The target is a Bet v I/major latex protein domain-containing protein from Lupinus, and the sequence used here may represent one domain of it. The binding site combines a stretch of beta strand with a helical surface and nearby loops.

Target sequence: MPIRGKLEGGFEAKSSADKFWGALRSWYTFFPKAFPNVYKAVEVVEGDGKAVGSVFRVSISEDSPFAKSVREKIVAVDDAKRTLILDVAGIDENVFHIYKKYVLHVSVTPKGDGSVVKIAVEYENPTEKDPEPIGFIDIEVQGFQDLDAYLQNK

The starting design was a minibinder of 64 residues: MREKMEVIYEDEDYSIIIVQREKRWNVYLVDKEDKGYWFVSRAKDEEEARRKAEKKVKEYLAEQ

Backbone model:
């Protein structure tokens, strides 16, 4: 029986919208160095890493409970509006849970000297090993908050 | 992945919850219509998370 949903969420970042967005758009160049407990490597395997259709192979650190690797594809991007859609759901990894769809939506808008990071996760066919619905959002919020903290200390 | 969650406040439109994942506690405001999970604050333990959630409840009710 297919299980489908979309969860929304977000947080207020201390980084400006342009600073946060610029870092997000270049994430593949520095995430393994910035977050070695999560990312072993990020490789651009198709496209240039910026345009729609770009595909990343993300190798997960052995310290992470997630799969050894996943694929992420840029499905949509609008740099003027600071919106990005990544298709993260992919081929089964023996360690990471199987789900048919996991699509991450991100938008970054200015607020004062900082920004609002809005997140949506579309998912299909989670397994009993996957997070509860709030967990999908909490995981993404934590990751983007870690990016904000990284930017605040550089 | 295991999570511990408690609803601190709830009305027709919103709830304010505390969630533990791994070793951290987070407070979220949940929009029940859109299932929107908005981060409010992080806490080091359950007691601090409850205090921060109750503070958010007071702020929310003052805006009514």
């Amino acid at each position: 029986m297919p299980i489908r949903g979309k969860l929304e969420g977000g947080f207020e970042a201390k980084s400006s919208a342009d600073k946060f967005w610029g870092a997000l758009r270049s994430w593949y160049t520095f995430f393994p160095k910035a977050f070695p407990n999560v990312y072993k490597a990020v490789e651009v395997v198709e496209g240039d890493g910026k345009a729609v259709g770009s595909v990343f192979r993300v190798s997960i650190s052995e310290d992470s409970p997630f799969a050894k690797s996943v694929r992420e594809k840029i499905v949509a991007v609008d740099d003027a509006k600071r919106t990005l859609i990544l298709d993260v759901a992919g081929i089964d990894e023996n360690v990471f849970h199987i789900y048919k769809k996991y699509v991450l939506h991100v938008s970054v808008t200015p607020k004062g000297d900082g920004s609002v990071v809005k997140i949506a996760v579309e998912y299909e066919n989670p397994t009993e090993k996957d997070p509860e619905p709030i967990g999908f959002i909490d995981i993404e919020v934590q990751g983007f908050q870690d990016l904000d903290a990284y930017l605040q200390n550089k | 992945m295991r999570e511990k969650m408690e609803v601190i406040y709830e009305d027709e439109d919103y709830s304010i919850i505390i969630v533990q994942r791994e070793k951290r506690w987070n407070v979220y405001l949940v929009d029940k219509e859109d299932k929107g999970y908005w981060f409010v604050s992080r806490a080091k333990d359950e007691e601090e998370a409850r205090r921060k959630a109750e503070k958010k409840v007071k702020e929310y009710l003052a805006e009514q």

All structures and outcomes described here were computed, with none measured in an experiment. In the starting model, the binder's fourth strand paired with the target strand around Glu8 and Gly10, while other binder residues faced the target's helical stretch from Ile134 to Gln145. Each trial made one change to the binder and was compared with the current lead, the best design up to that point.

## Trial 1: Phe39Leu

Binder Phe39, on the fourth strand, shared a backbone hydrogen bond with target Gly10 and rested against target Phe11, Val141 and Gln145. Changing it to leucine was predicted to be very harmful. The variant could not be placed reliably on the target. Leucine is also hydrophobic, but it probably lacked the reach and flat surface to span the target's strand and helix.

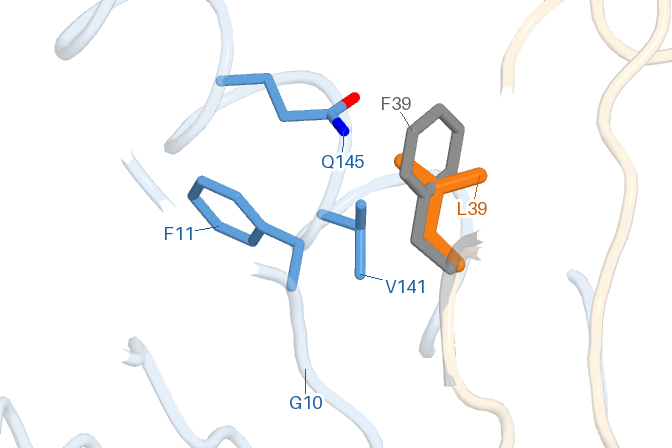
Phe39Leu overlaid on the earlier pose, with the old side chain in gray, the new one in orange, and target Gly10, Phe11, Val141 and Gln145 in blue. In every panel, a dashed line is a polar contact in that particular model; a bond that most other predictions lack is treated as absent in the text.

## Trial 2: Tyr28Glu

Glutamate replaced binder Tyr28, a third-strand residue that lay against target Asp138 and hydrogen-bonded to it. The variant ranked far lower, and its position on the target was uncertain. The change removed a large ring and a hydrogen-bond donor, and probably also set two negative charges against each other.

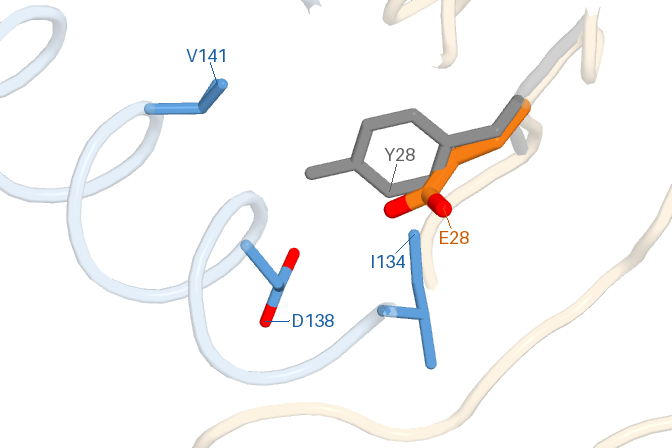
Tyr28Glu superimposed on the earlier pose, beside target Ile134, Asp138 and Val141.

## Trial 3: Met1Gln

Met1, in the binder's N-terminal loop, touched target Phe66 and was changed to glutamine. The predicted effect was negative. No dependable arrangement of the complex emerged. The two side chains are similar in length, so a polar amide was probably a poorer partner for the aromatic ring than methionine's nonpolar thioether.

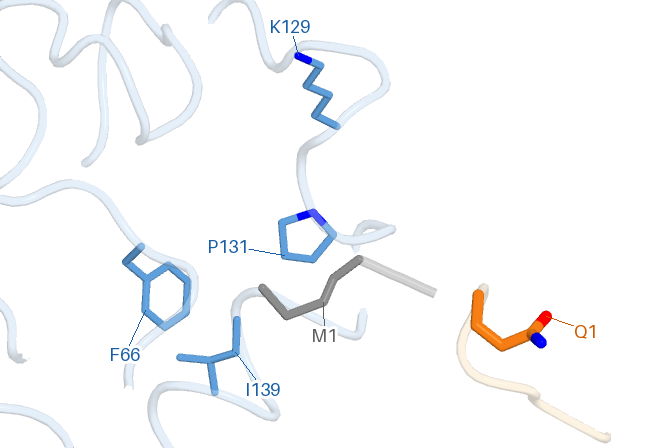
Met1Gln placed on the earlier pose, near target Phe66, Pro131 and Ile139.

## Trial 4: Phe39Arg

This change put arginine where binder Phe39 had met target Phe11, Val141 and Gln145. It was predicted to weaken binding greatly, and the model gave no trustworthy placement. Burying a charge is costly without a partner to neutralize it, which may explain why arginine did not suit this largely nonpolar patch.

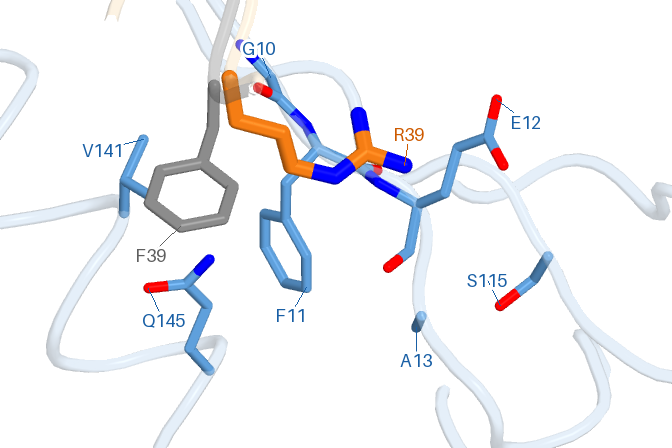
Phe39Arg overlaid on the earlier pose, among target residues including Phe11, Glu12, Val141 and Gln145.

## Trial 5: Arg21Lys

On the binder's second strand, Arg21 lay along target Asp138 and Ile139 and formed a salt bridge with the aspartate. With lysine in its place, the design ranked far lower. Its binding geometry was unresolved. Keeping a positive charge was evidently not enough, although the contacts did not explain so large a drop.

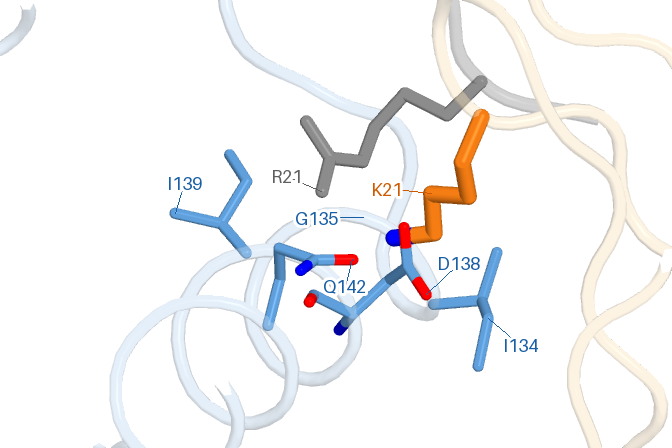
Arg21Lys superimposed on the earlier pose, facing target Gly135, Asp138 and Ile139.

## Trial 6: Arg21Val

The same binder arginine, with its salt bridge to target Asp138 and its contact with Ile139, was changed to valine. This was predicted to be helpful, and the variant became the current lead. Val21 sat against target Gly135 and Asp138. Binder Met1 gained contacts with target Gly135, Phe136 and Ile139, while binder Tyr37 lost its contact with target Ile137.

The salt bridge from this position was therefore dispensable in the model. Valine suits beta strands, and being shorter than arginine or lysine, it may have left room for the binder's N-terminus to settle against the helix.

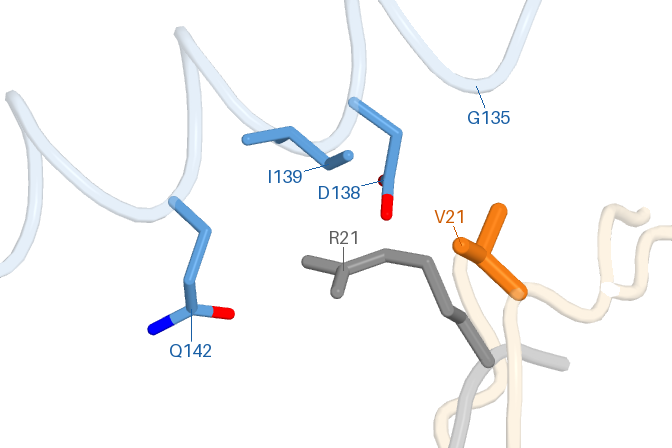
Arg21Val with target Gly135, Asp138, Ile139 and Gln142.

## Trial 7: Ile17Lys

Binder Ile17, on the second strand, only grazed target Ile134 before it was changed to lysine. The predicted effect was strongly negative, with no reliable placement of the binder. So light a contact could hardly account for this alone. The new charge may have been unwelcome beside a hydrophobic target residue, or may have disturbed the binder's own packing.

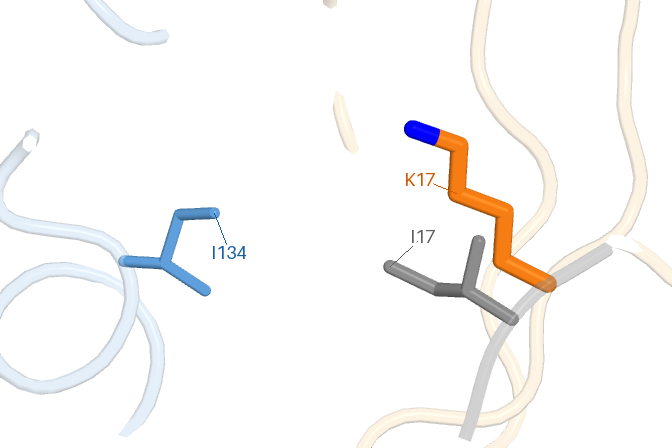
Ile17Lys next to target Ile134.

## Trial 8: Lys35Met

In the current lead, Lys35 on the fourth strand formed a salt bridge with target Glu132. A methionine here ranked far lower and left the docking in doubt. Methionine keeps a long, flexible chain but has no charge, which suggests that the pairing with this acidic target loop mattered.

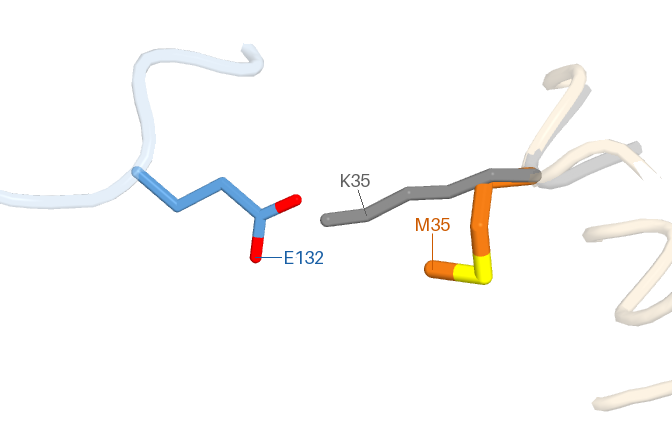
Lys35Met laid over the earlier pose, opposite target Glu132.

## Trial 9: Arg24His

Histidine replaced binder Arg24, a third-strand residue that made a salt bridge with target Asp138 in the current lead. The change was predicted to be very harmful. The complex had no well-defined arrangement. Histidine is shorter and mostly uncharged at neutral pH, so it probably could not maintain the ion pair.

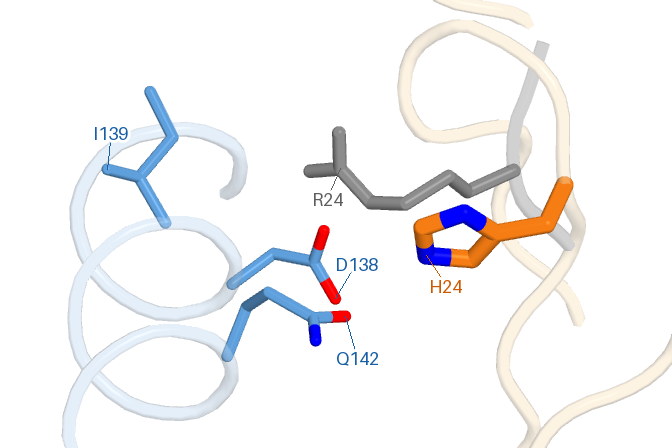
Arg24His overlaid on the earlier pose, with target Asp138, Ile139 and Gln142.

## Trial 10: Arg42Val

Arg42, on the binder's fourth strand, hydrogen-bonded to target Gln142 and Gln145. Substituting valine was predicted to weaken binding sharply, and no credible pose was obtained. A valine side chain cannot form hydrogen bonds, so the likely cost was the loss of the links to these glutamines.

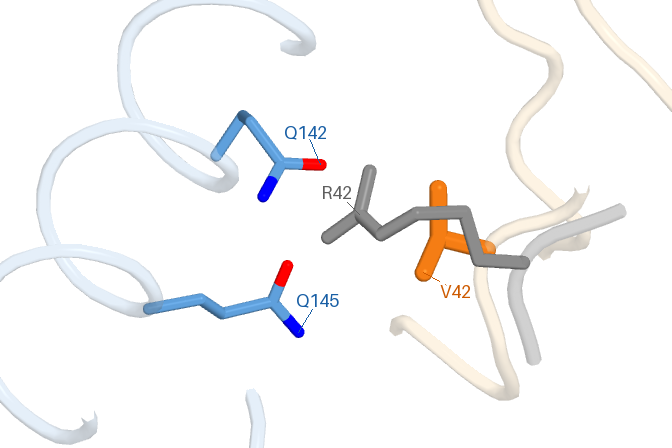
Arg42Val beside target Gln142 and Gln145.

## Trial 11: Val19Leu

Binder Val19, on the second strand, rested on target Ile134 and was lengthened to leucine. The variant ranked far higher and became the current lead, carrying Arg21Val with it. Leu19 touched the same target residue, so no new partner explained the gain. One plausible reading is that the extra carbon filled the space beside the helix more snugly.

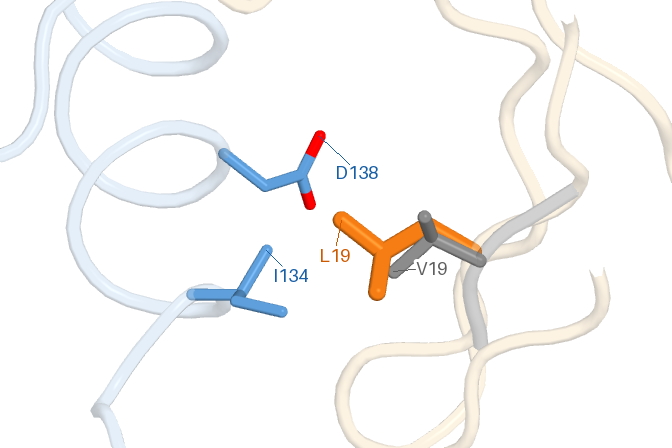
Val19Leu with target Ile134 and Asp138.

## Trial 12: Arg24Gly

Binder Arg24 now touched target Gln142 as well as pairing with target Asp138. Changing it to glycine had a strongly negative predicted effect. The binder's placement became unreliable. Glycine has no side chain to make either contact, and its flexibility may also have loosened the strand.

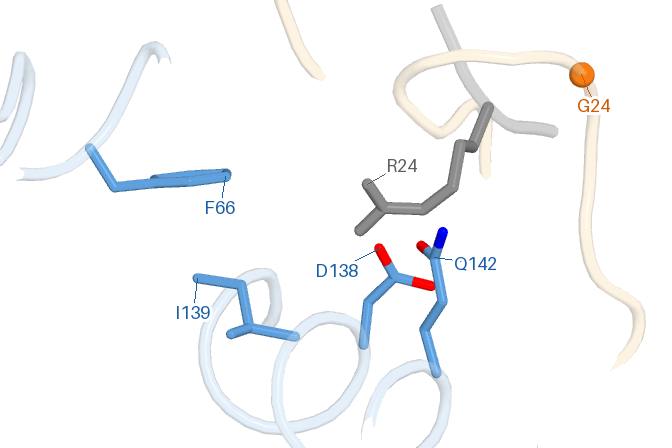
Arg24Gly near target Phe66, Asp138, Ile139 and Gln142.

## Trial 13: Tyr28His

Binder Tyr28, still touching and hydrogen-bonded to target Asp138, was changed to histidine. The design ranked far below the current lead and lacked a convincing bound pose. Histidine is aromatic and can donate a hydrogen bond, but its smaller ring probably fell short of the aspartate.

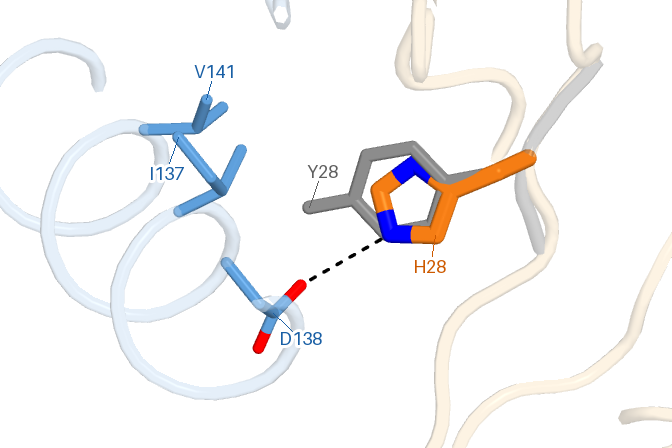
Tyr28His facing target Ile137, Asp138 and Val141.

## Trial 14: Phe39Leu

Leucine again replaced binder Phe39, this time in a design carrying Val21 and Leu19. The phenylalanine had kept its backbone bond to target Gly10 and its contacts with target Phe11, Val141 and Gln145. Once more the change was predicted to be very harmful, and the pose was uncertain. The changes on the second strand apparently did not relieve the need for this ring.

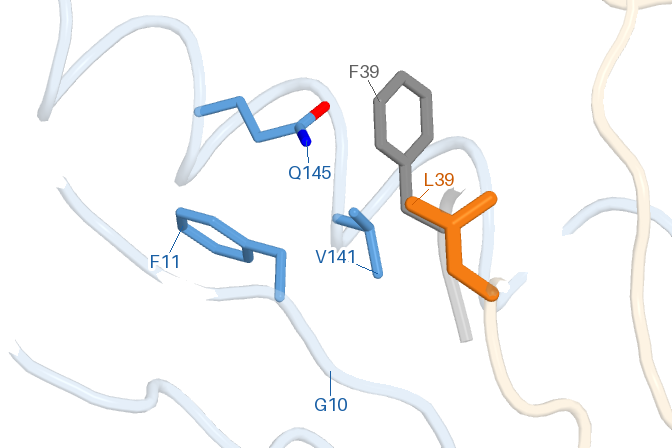
Phe39Leu among target Gly10, Phe11, Val141 and Gln145.

## Trial 15: Tyr28Lys

This trial put lysine in place of binder Tyr28, the ring that leaned on target Asp138 and hydrogen-bonded to it. Binding was predicted to weaken greatly, and the model could not settle on a placement. Although lysine could in principle pair with the aspartate, a flexible charged chain seemed a poor substitute for a broad, rigid ring.

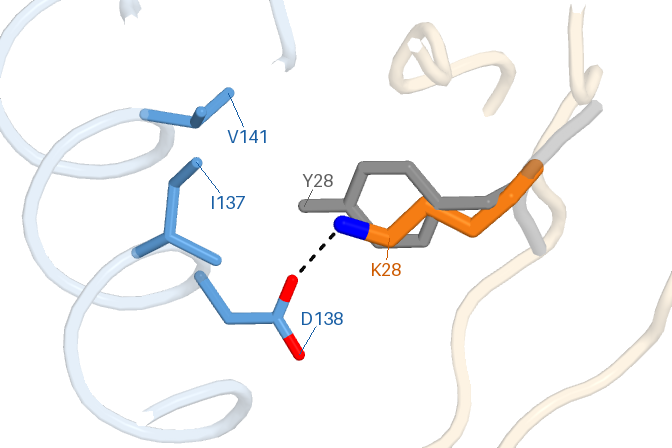
Tyr28Lys with target Ile137, Asp138 and Val141.

## Trial 16: Tyr28Trp

Binder Tyr28, with the same contacts to target Asp138, was changed to tryptophan. The change was predicted to be harmless but brought no clear gain, so the current lead kept tyrosine. Trp28 preserved both the hydrogen bond and the packing, and also reached target Val141, which binder Phe39 no longer touched. Binder Lys35 gained a contact with target Leu7 and a backbone hydrogen bond with target Glu8.

Taken with the glutamate, histidine and lysine variants, this suggested that the position needed a large aromatic side chain able to donate a hydrogen bond.

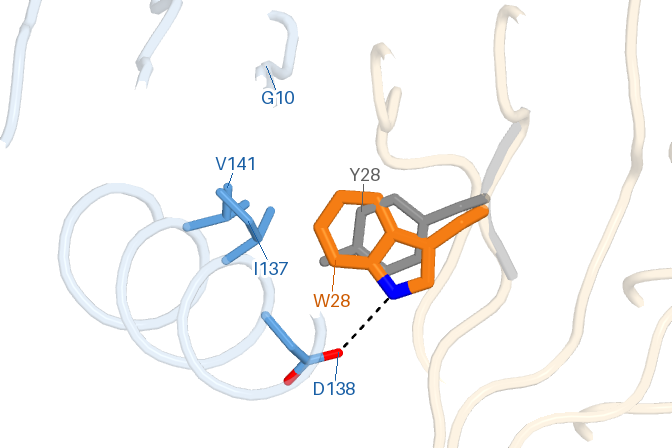
Tyr28Trp beside target Gly10, Ile137, Asp138 and Val141.

## Trial 17: Tyr37Arg

Tyr37, on the binder's fourth strand, made backbone hydrogen bonds with target Glu8 and Gly10 and lay against target Ile134. With arginine there, the design ranked lower. Arg37 kept those contacts and also reached target Asp138, forming a salt bridge.

Elsewhere, binder Val21 gained packing and a backbone hydrogen bond with target Gln142, and binder Glu22 shifted from target Pro65 to Ile139. Binder Leu19 lost its contact with target Ile134, and binder Glu3 its hydrogen bond to the backbone of target Gly135. The added ion pair apparently did not repay the loss of the ring and the rearrangement around it.

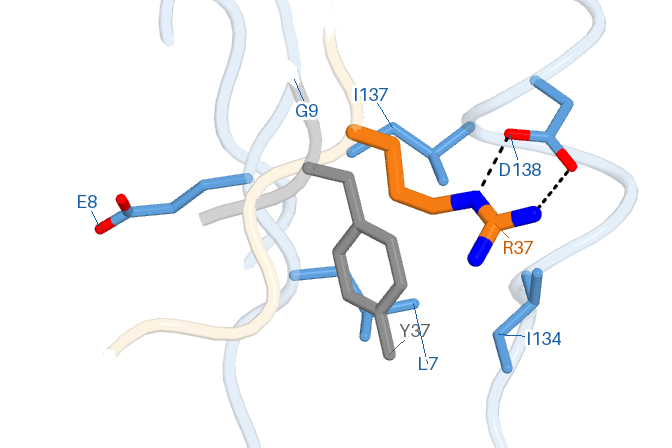
Tyr37Arg with target residues including Glu8, Ile134, Ile137 and Asp138.

## Trial 18: Arg2Ile

Arg2, in the binder's N-terminal loop, had no consistent contact with the target and was changed to isoleucine. This was predicted to strengthen binding, and the change joined Val21 and Leu19 in the current lead. Ile2 nestled against target Ile134 and Gly135. Binder Met5, Asp34 and Lys35 gained contacts with target Ile134, Glu8 and Leu7, respectively, while binder Glu3 lost its hydrogen bond to the backbone of target Gly135. Better hydrophobic coverage of target Ile134 was the likely benefit.

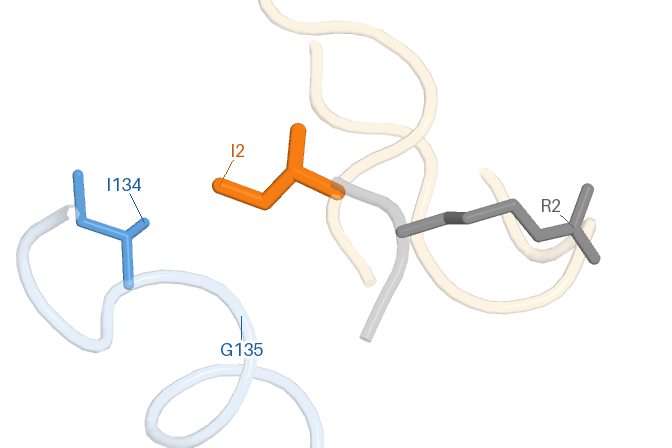
Arg2Ile next to target Ile134 and Gly135.

## Trial 19: Arg24Gln

Glutamine replaced binder Arg24, which formed a salt bridge with target Asp138 and both touched and hydrogen-bonded to target Gln142. The predicted effect was negative, and arginine stayed. Gln24 still rested against Gln142 but made neither polar interaction. As with histidine and glycine, the loss of arginine's reach and charge was the probable cause.

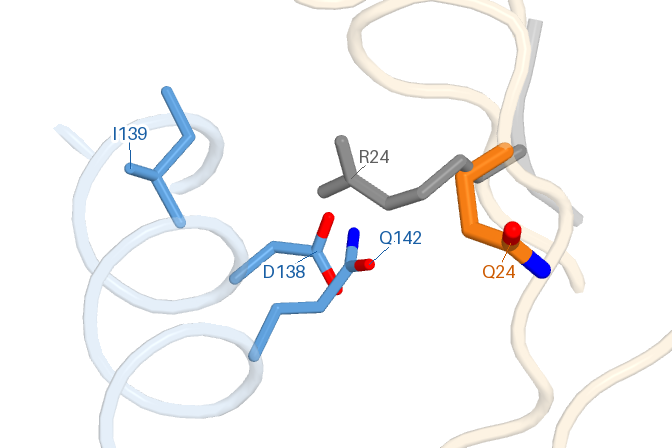
Arg24Gln facing target Asp138, Ile139 and Gln142.

## The resulting design

The best design was the lead from trial 18, which combined Arg2Ile, Val19Leu and Arg21Val. It ranked far higher than the starting design, and its interface was predicted with confidence.

Final sequence: MIEKMEVIYEDEDYSIIILQVEKRWNVYLVDKEDKGYWFVSRAKDEEEARRKAEKKVKEYLAEQ

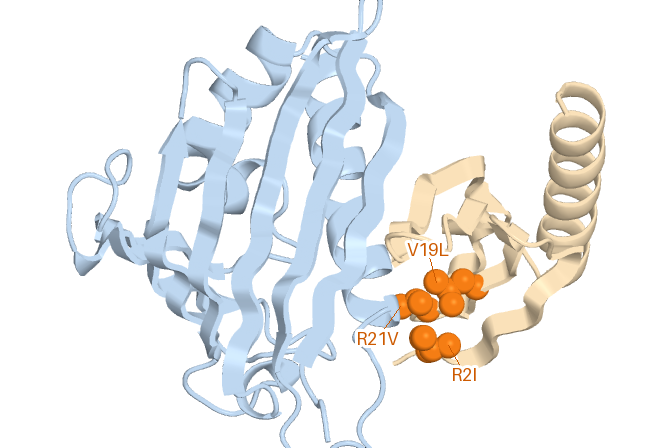
The whole final complex, with the target in pale blue, the binder in pale orange, and the side chains changed by Arg2Ile, Val19Leu and Arg21Val as orange spheres.

## What this target wants from a binder

The predictions favored a binder strand that paired with target Glu8 and Gly10 through the backbone of binder positions 35, 37 and 39. Along that strand, they preferred lysine at 35 for target Glu132, tyrosine at 37 against target Ile134, and phenylalanine at 39 against target Phe11, Val141 and Gln145.

On the polar part of the helix, they favored a large aromatic hydrogen-bond donor, tyrosine or tryptophan, at binder position 28 facing target Asp138. Long, charged arginines were preferred at binder position 24, for target Asp138 and Gln142, and at 42, for target Gln142 and Gln145.

Around target Phe66 and the stretch from Ile134 to Ile139, the predictions favored nonpolar binder side chains: Met1, Ile2, Ile17, Leu19 and a compact Val21. Every retained change lay in this group, with Leu19 resting on target Asp138 in the final model.

The predictions argued against shrinking the rings at binder positions 28 and 39, removing the positive side chains at 24, 35 and 42, or making position 1 polar. They also disfavored charge at 17, 21, 28, 37 and 39, even where it offered a salt bridge to target Asp138.